# A minibinder against a bacterial aspartate/glutamate racemase family protein

Target sequence: MLEDCRQIAGKTGMIVVGPCQASIETALRLGNTYSVIIGQWQWKDQMIETIRKYGYDHQLASFRSIGMSVPEMVANPAEAEARILAESQAAVDDDKAEVIVLGCTLEIGFYRTVQASIGVPVVDPSIAALKSAEAAGDIRVRTGWGTSTRWGMEAPSDADMARFQILQTPYQFGGQIEVP

Starting binder: DPPTFLVRRRESGTRTLVVRVGDVTLFAVLDEKGEIVALAFSFSGPRDPRPSARRALEAVLRYVRRQ

A model of the two together, with the target as the first chain:
Amino acid sequence: MLEDCRQIAGKTGMIVVGPCQASIETALRLGNTYSVIIGQWQWKDQMIETIRKYGYDHQLASFRSIGMSVPEMVANPAEAEARILAESQAAVDDDKAEVIVLGCTLEIGFYRTVQASIGVPVVDPSIAALKSAEAAGDIRVRTGWGTSTRWGMEAPSDADMARFQILQTPYQFGGQIEVP
Amino acid sequence: DPPTFLVRRRESGTRTLVVRVGDVTLFAVLDEKGEIVALAFSFSGPRDPRPSARRALEAVLRYVRRQ
Repeated sequence: MLEDCRQIAGKTGMIVVGPCQASIETALRLGNTYSVIIGQWQWKDQMIETIRKYGYDHQLASFRSIGMSVPEMVANPAEAEARILAESQAAVDDDKAEVIVLGCTLEIGFYRTVQASIGVPVVDPSIAALKSAEAAGDIRVRTGWGTSTRWGMEAPSDADMARFQILQTPYQFGGQIEVP
Repeated sequence: DPPTFLVRRRESGTRTLVVRVGDVTLFAVLDEKGEIVALAFSFSGPRDPRPSARRALEAVLRYVRRQ
């Protein structure tokens, strides 16, 4: 999915930021080491591949799992939040993490609760993704720094784009709210 | 079943569309002309995000065309 978006970006010049990349790059502006708090160990495999691709593995202190699937976290959010807090504290105390990266956003603003309790920055992946995209977009509109169009970034043909069928599917919106 | 979204208007003149489908949230930054200049997304857990992410992207592209 992310790579598909980047191939389409070659035609439009739009910048595509992955959530793992966004979160860890944000964390590395805030400290020298970071730990990632995940729901289940299966999440680690995809994240570690991204971390290694960008060379951020040297500053990774640990992964810590709370042992809950997303459905379990939704069904029992108080337990999920308690385990996230506990594992975040342990990452600081035992793994020497200077920054915590949450592996998902269970509740907007929960990072503040953890941050206040453990005394280090806690990066929420949704905020990191949002602000990374906004920063990249702002920079693009002011400088023209879009994605490269050369070599591995060259756009697919128009025939290949049509095969993806991304632009042909009808759609309805569920709702729209403007925020000041 | 249809995705919901919100629009963040920003002092830079850009807009950010926030579109949520299932466990996937897509952030699309539009310039003043309504063209997408940046994308990011977030998702939770090991569930394959691709169907929901595709639906979120399609919703953004339809919004862009309606402008």

## The site

In the starting model, the binder's fourth strand paired with target strand I15–V17, and its sheet covered the target helix running from S126 to V141. The binder's first strand and helix met the target's C-terminal tail.

All structures were computed, and every binding outcome is a prediction from a modeled interface, not a measurement. Each round applied substitutions to the parent, the best design up to that point.

## The sheet over the target helix

Round 1 tested P2K+A38Q+R65H. Binder P2 had grazed the target tail, A38 had rested on target A133, and R65 had hydrogen-bonded to the backbone of target L167. Predicted binding strength fell. Q38 reached target I15 and A136 and H65 met Y171, while K2 found no stable partner. Binder V37 lost its backbone bond to I15, so the larger glutamine may have disturbed strand pairing, though it was not tested alone.

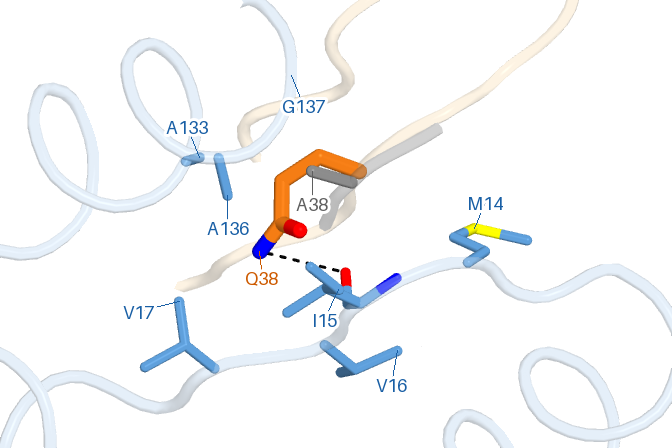
A38Q near target I15, A133 and A136, with the old side chain gray, the new one orange and target residues blue. These views use one predicted model apiece and draw its polar contacts as dashes; some don't hold up in repeat predictions, and the text doesn't count them.

Round 2 tested F27L, replacing a ring that lay across target S126, A129 and L130. The modeled result was a probable loss of affinity. Leucine kept only L130, and binder R8 lost its salt bridge to target E134, suggesting that the broad ring helped seat the sheet.

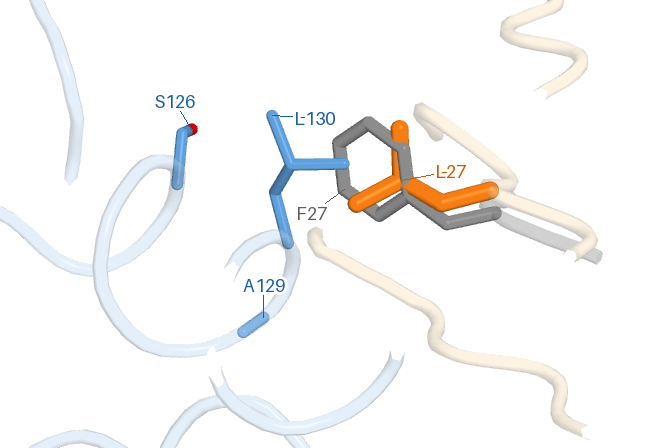
F27L beside target S126, A129 and L130.

Round 3 tested R10K+V37Y. Binder R10 had formed salt bridges with target E134 and D138, while V37 had paired with target I15 and touched G137, R140 and V141. In prediction, this variant greatly underperformed the parent. It could not be placed reliably, so crowding by tyrosine and the shorter reach of lysine remained only possible causes.

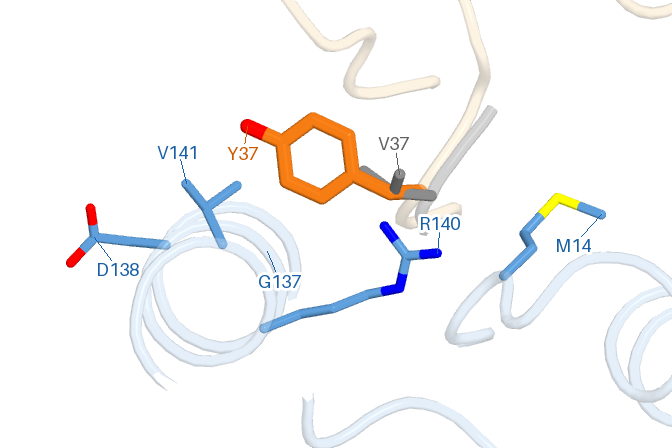
V37Y with target M14, G137, R140 and V141.

Round 4 tested V37I+A40S, altering the same valine and an alanine that sat against target V17 and A129. Predicted binding was enhanced, and the variant became the parent. In a shifted pose, I37 kept the I15 pairing and added a backbone hydrogen bond to target R140, while S40 bonded to the V17 backbone. Either modest enlargement could have supplied the gain.

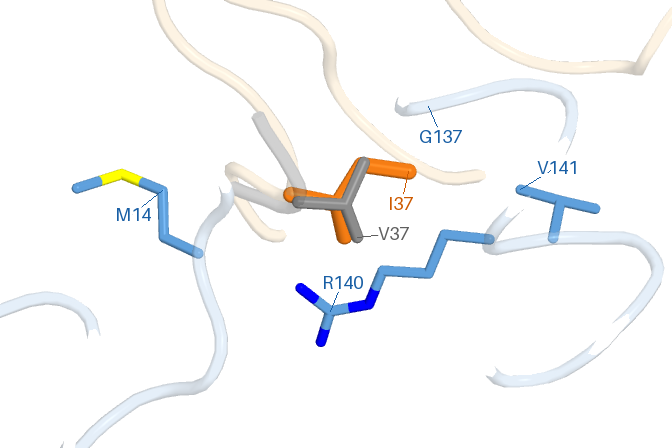
V37I with target M14, G137, R140 and V141.

Round 5 tested R10Q+S40L+L61Y. Binder R10 had bridged to target E134 and D138, S40 had bonded to V17, and L61 had touched F173. Computed binding strength dropped sharply. No dependable pose emerged; removing the charge at position 10 and placing a bulky group at position 40 were both plausible causes.

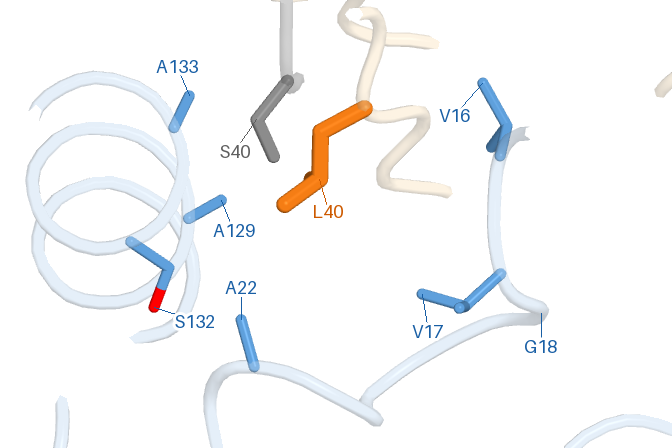
S40L among target V17, A129 and A133.

Round 6 tested F27I, again replacing the ring over target S126, A129 and L130. The model indicated a probable loss of affinity. Isoleucine retained A129 and L130, but the pose moved and binder I37 lost its bond to target R140. Like leucine, it seemed an incomplete substitute for a flat aromatic face.

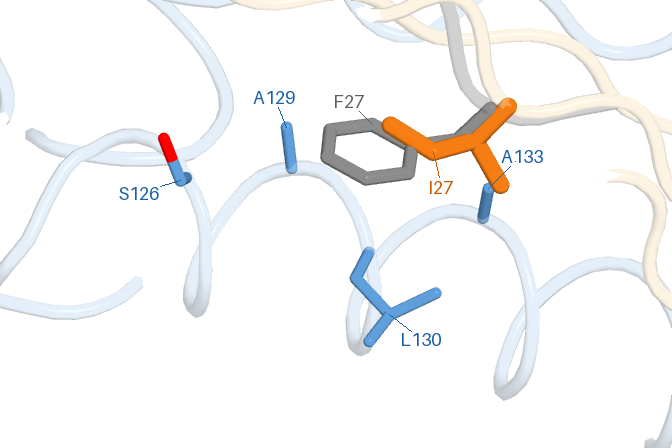
F27I beside target S126, A129, L130 and A133.

## The binder helix and the end of the fourth strand

Round 7 tested E58N, at a binder helix position with no lasting target contact in the parent. The variant roughly matched the parent in predicted binding and was not carried forward. The pose shifted, and N58 bonded to the backbone of target L167 and touched Y171. These additions along the tail apparently brought little net benefit.

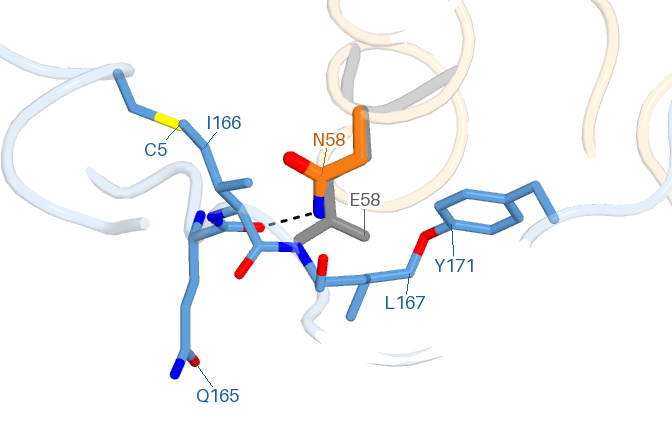
E58N near target I166, L167 and Y171, with the old binder laid onto the new pose.

Round 8 tested R10K+F41Y+L57E. Binder R10 had engaged target E134 and D138, F41 had lain against L2 and P19, and L57 had lacked a regular partner. Predicted binding was impaired. In the shifted pose, Y41 kept the same neighbors and E57 stayed free, but K10 lost the bridge to D138. Lysine may span the two acids less well than arginine, although this change was not isolated.

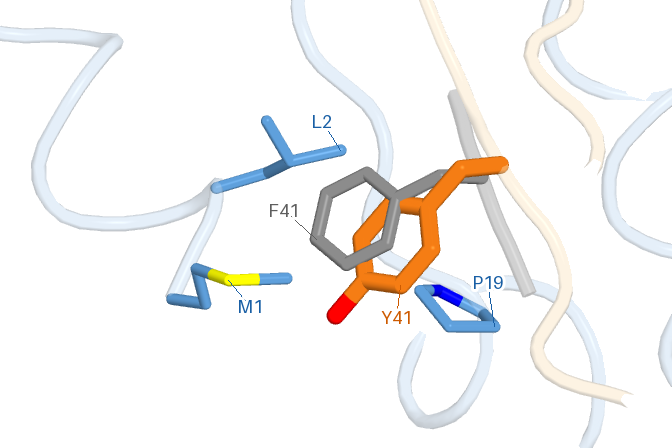
F41Y beside target M1, L2 and P19.

Round 9 tested F41W alone, replacing the ring that touched target L2 and P19. Predicted binding strength grew, and the variant became the parent. The pose adjusted, with tryptophan keeping both contacts and extending to target V16 and G18. Its larger ring probably covered more of this nonpolar patch.

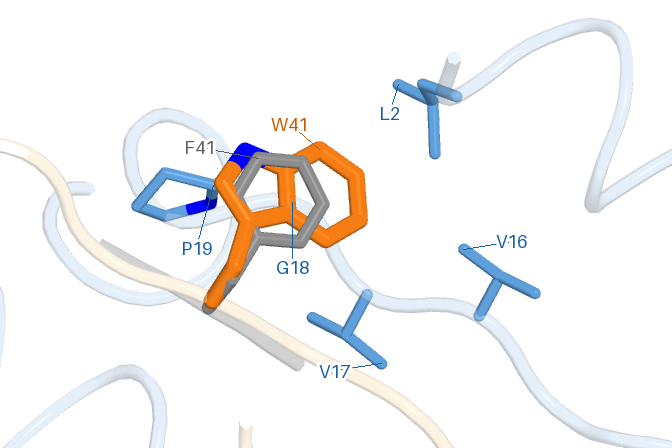
W41 replacing F41 beside target L2, V16, G18 and P19.

## The loops and the opening strands

Round 10 tested P46F, at a binder loop residue that touched target V70. The model suggested no real difference in affinity, and the parent was retained. Phenylalanine added target P71, but contacts from binder P2 and R62 to the tail disappeared, perhaps offsetting it.

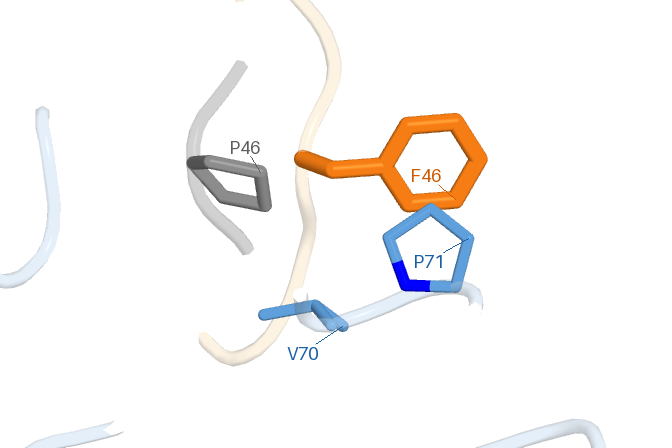
P46F beside target V70 and P71.

Round 11 tested F5E+R8I+D31F. Binder F5 had engaged target F173 and G175, R8 had touched L130 and bridged to E134, and D31 had been largely free. The variant fell far short of the parent in predicted binding. Its placement was too uncertain to assign contacts, leaving loss of the R8 salt bridge as one candidate explanation.

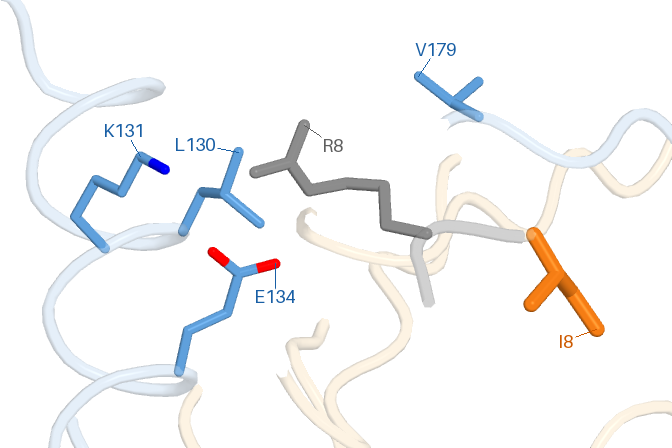
R8I near target L130, K131 and E134, with the variant laid onto the earlier design's pose.

Round 12 tested T16Q, replacing a threonine that rested against and hydrogen-bonded to target E134. Predicted binding was severely impaired. Glutamine touched L130 and E134 without making the bond, and binder R8 and V29 lost their contacts with L130 and E134, respectively. A short hydroxyl-bearing side chain appeared to fit here better than a long amide.

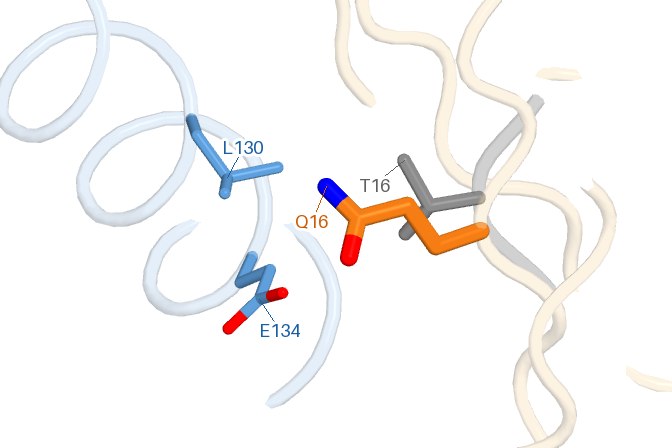
T16Q beside target L130 and E134.

## The edge strand and its flanks

Round 13 tested A38T+L61V. Binder A38 had sat on target A133, and L61 had only brushed I166. Computed binding strength declined. T38 added contact with target I15 and a bond to the G137 backbone, but V61 had no stable partner, and binder P2, P3 and R8 lost contacts. The branched threonine may have wedged the surfaces apart, though its effect was not separated from that of L61V.

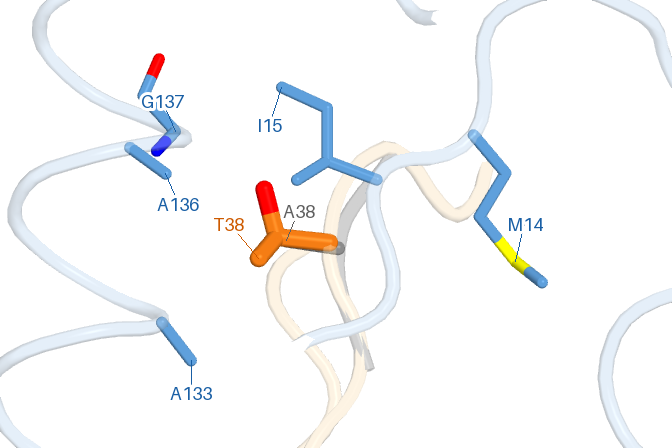
A38T among target I15, A133, A136 and G137.

Round 14 tested F5M+S44R+L57F. Binder F5 had engaged target F173 and G175, S44 had grazed V70, C104 and T105, and L57 had touched I166. The model indicated a probable gain in affinity, and all three substitutions entered the parent. R44 lay against target L106 and F57 against V179, while M5 made no persistent contact. The new packing may have outweighed the lost tail contacts, but individual contributions were unresolved.

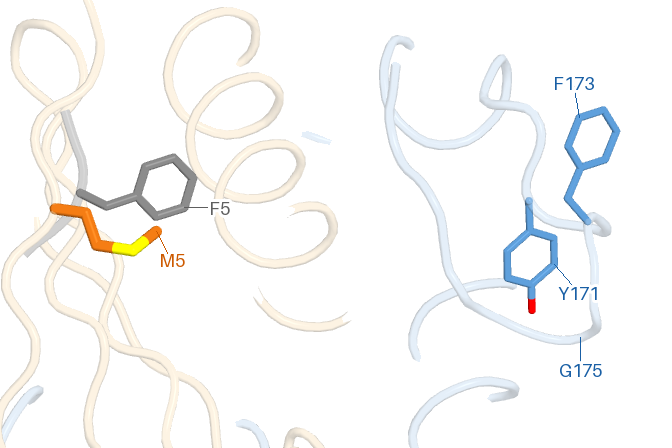
F5M near target Y171, F173 and G175.

Round 15 tested R44A+A53P. Binder R44 had touched target L106, whereas A53 had no consistent partner. The variant was predicted to bind far less well than the parent. A44 no longer reached the target, P53 only skimmed M1, and binder R8 lost L130. The truncation, distortion of the binder helix by proline, or both could have been responsible.

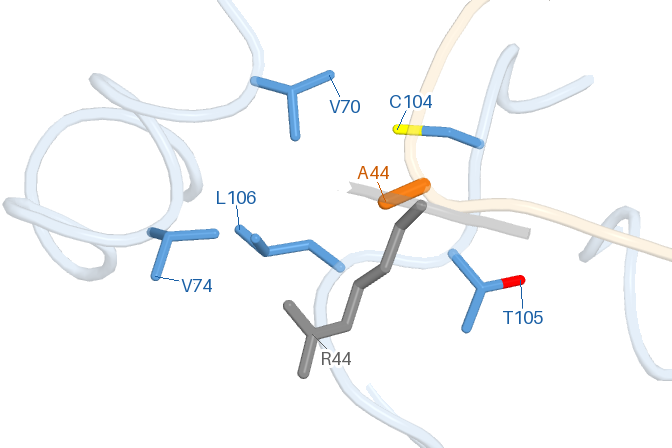
R44A near target V70, T105 and L106.

Round 16 tested W41R, replacing the ring over target V16, G18 and P19. Predicted binding was impaired. Arginine made only glancing contacts, the pose moved, and binder S40 traded its bond to the V17 backbone for one to A129. A flexible, charged chain seemed poorly suited to this patch.

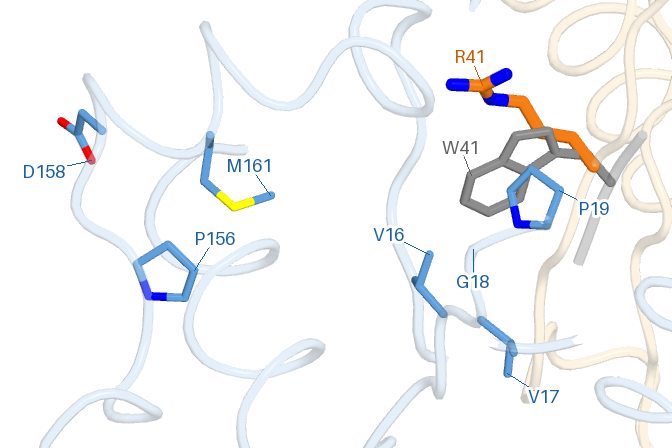
W41R beside target V16, V17, G18 and P19.

Round 17 tested F27M+A38G. Binder F27 had covered target A129 and L130, and A38 had touched A133. Predicted binding strength shrank greatly. In a shifted pose, M27 met S126 and L130 but not A129, and G38 hardly reached the target. Both changes removed material from the center of the interface, probably loosening it, but neither was tested alone.

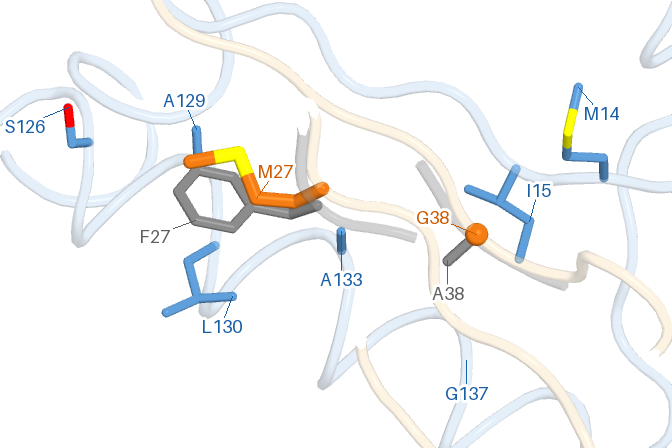
F27M+A38G with target I15, S126, A129, L130 and A133.

## The resulting design

The best design came from round 14 and carried F5M+V37I+A40S+F41W+S44R+L57F. It was predicted to bind far better than the starting binder, with a confidently modeled interface.

Final binder: DPPTMLVRRRESGTRTLVVRVGDVTLFAVLDEKGEIIALSWSFRGPRDPRPSARRAFEAVLRYVRRQ

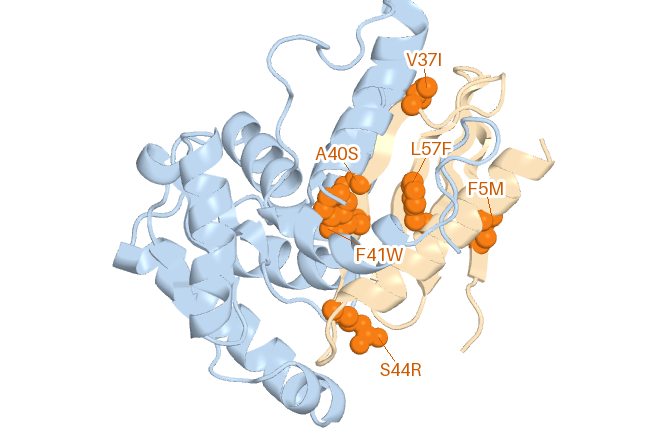
The whole final complex, with the target pale blue, the binder pale orange and side chains that differ from the start as orange spheres.

## What the target wants

The predictions favored an edge strand paired with target I15–V17 through binder I37 and L39, with small side chains at binder positions 38 and 40. Single substitutions gave the clearest preferences: phenylalanine at 27 over target A129 and L130, tryptophan at 41 over V16, G18 and P19, and threonine at 16 bonded to E134. Combined substitutions suggested keeping binder R8 and R10 opposite the acidic E134 and D138, a long side chain at 44 toward target L106, and a ring at 57 toward V179.

The models disfavored aliphatic replacements at binder position 27, arginine at 41 and glutamine at 16. Every variant that replaced A38 or R10 also had weaker predicted binding, though always alongside other changes. Extra contacts from binder positions 46 and 58 brought no clear predicted gain.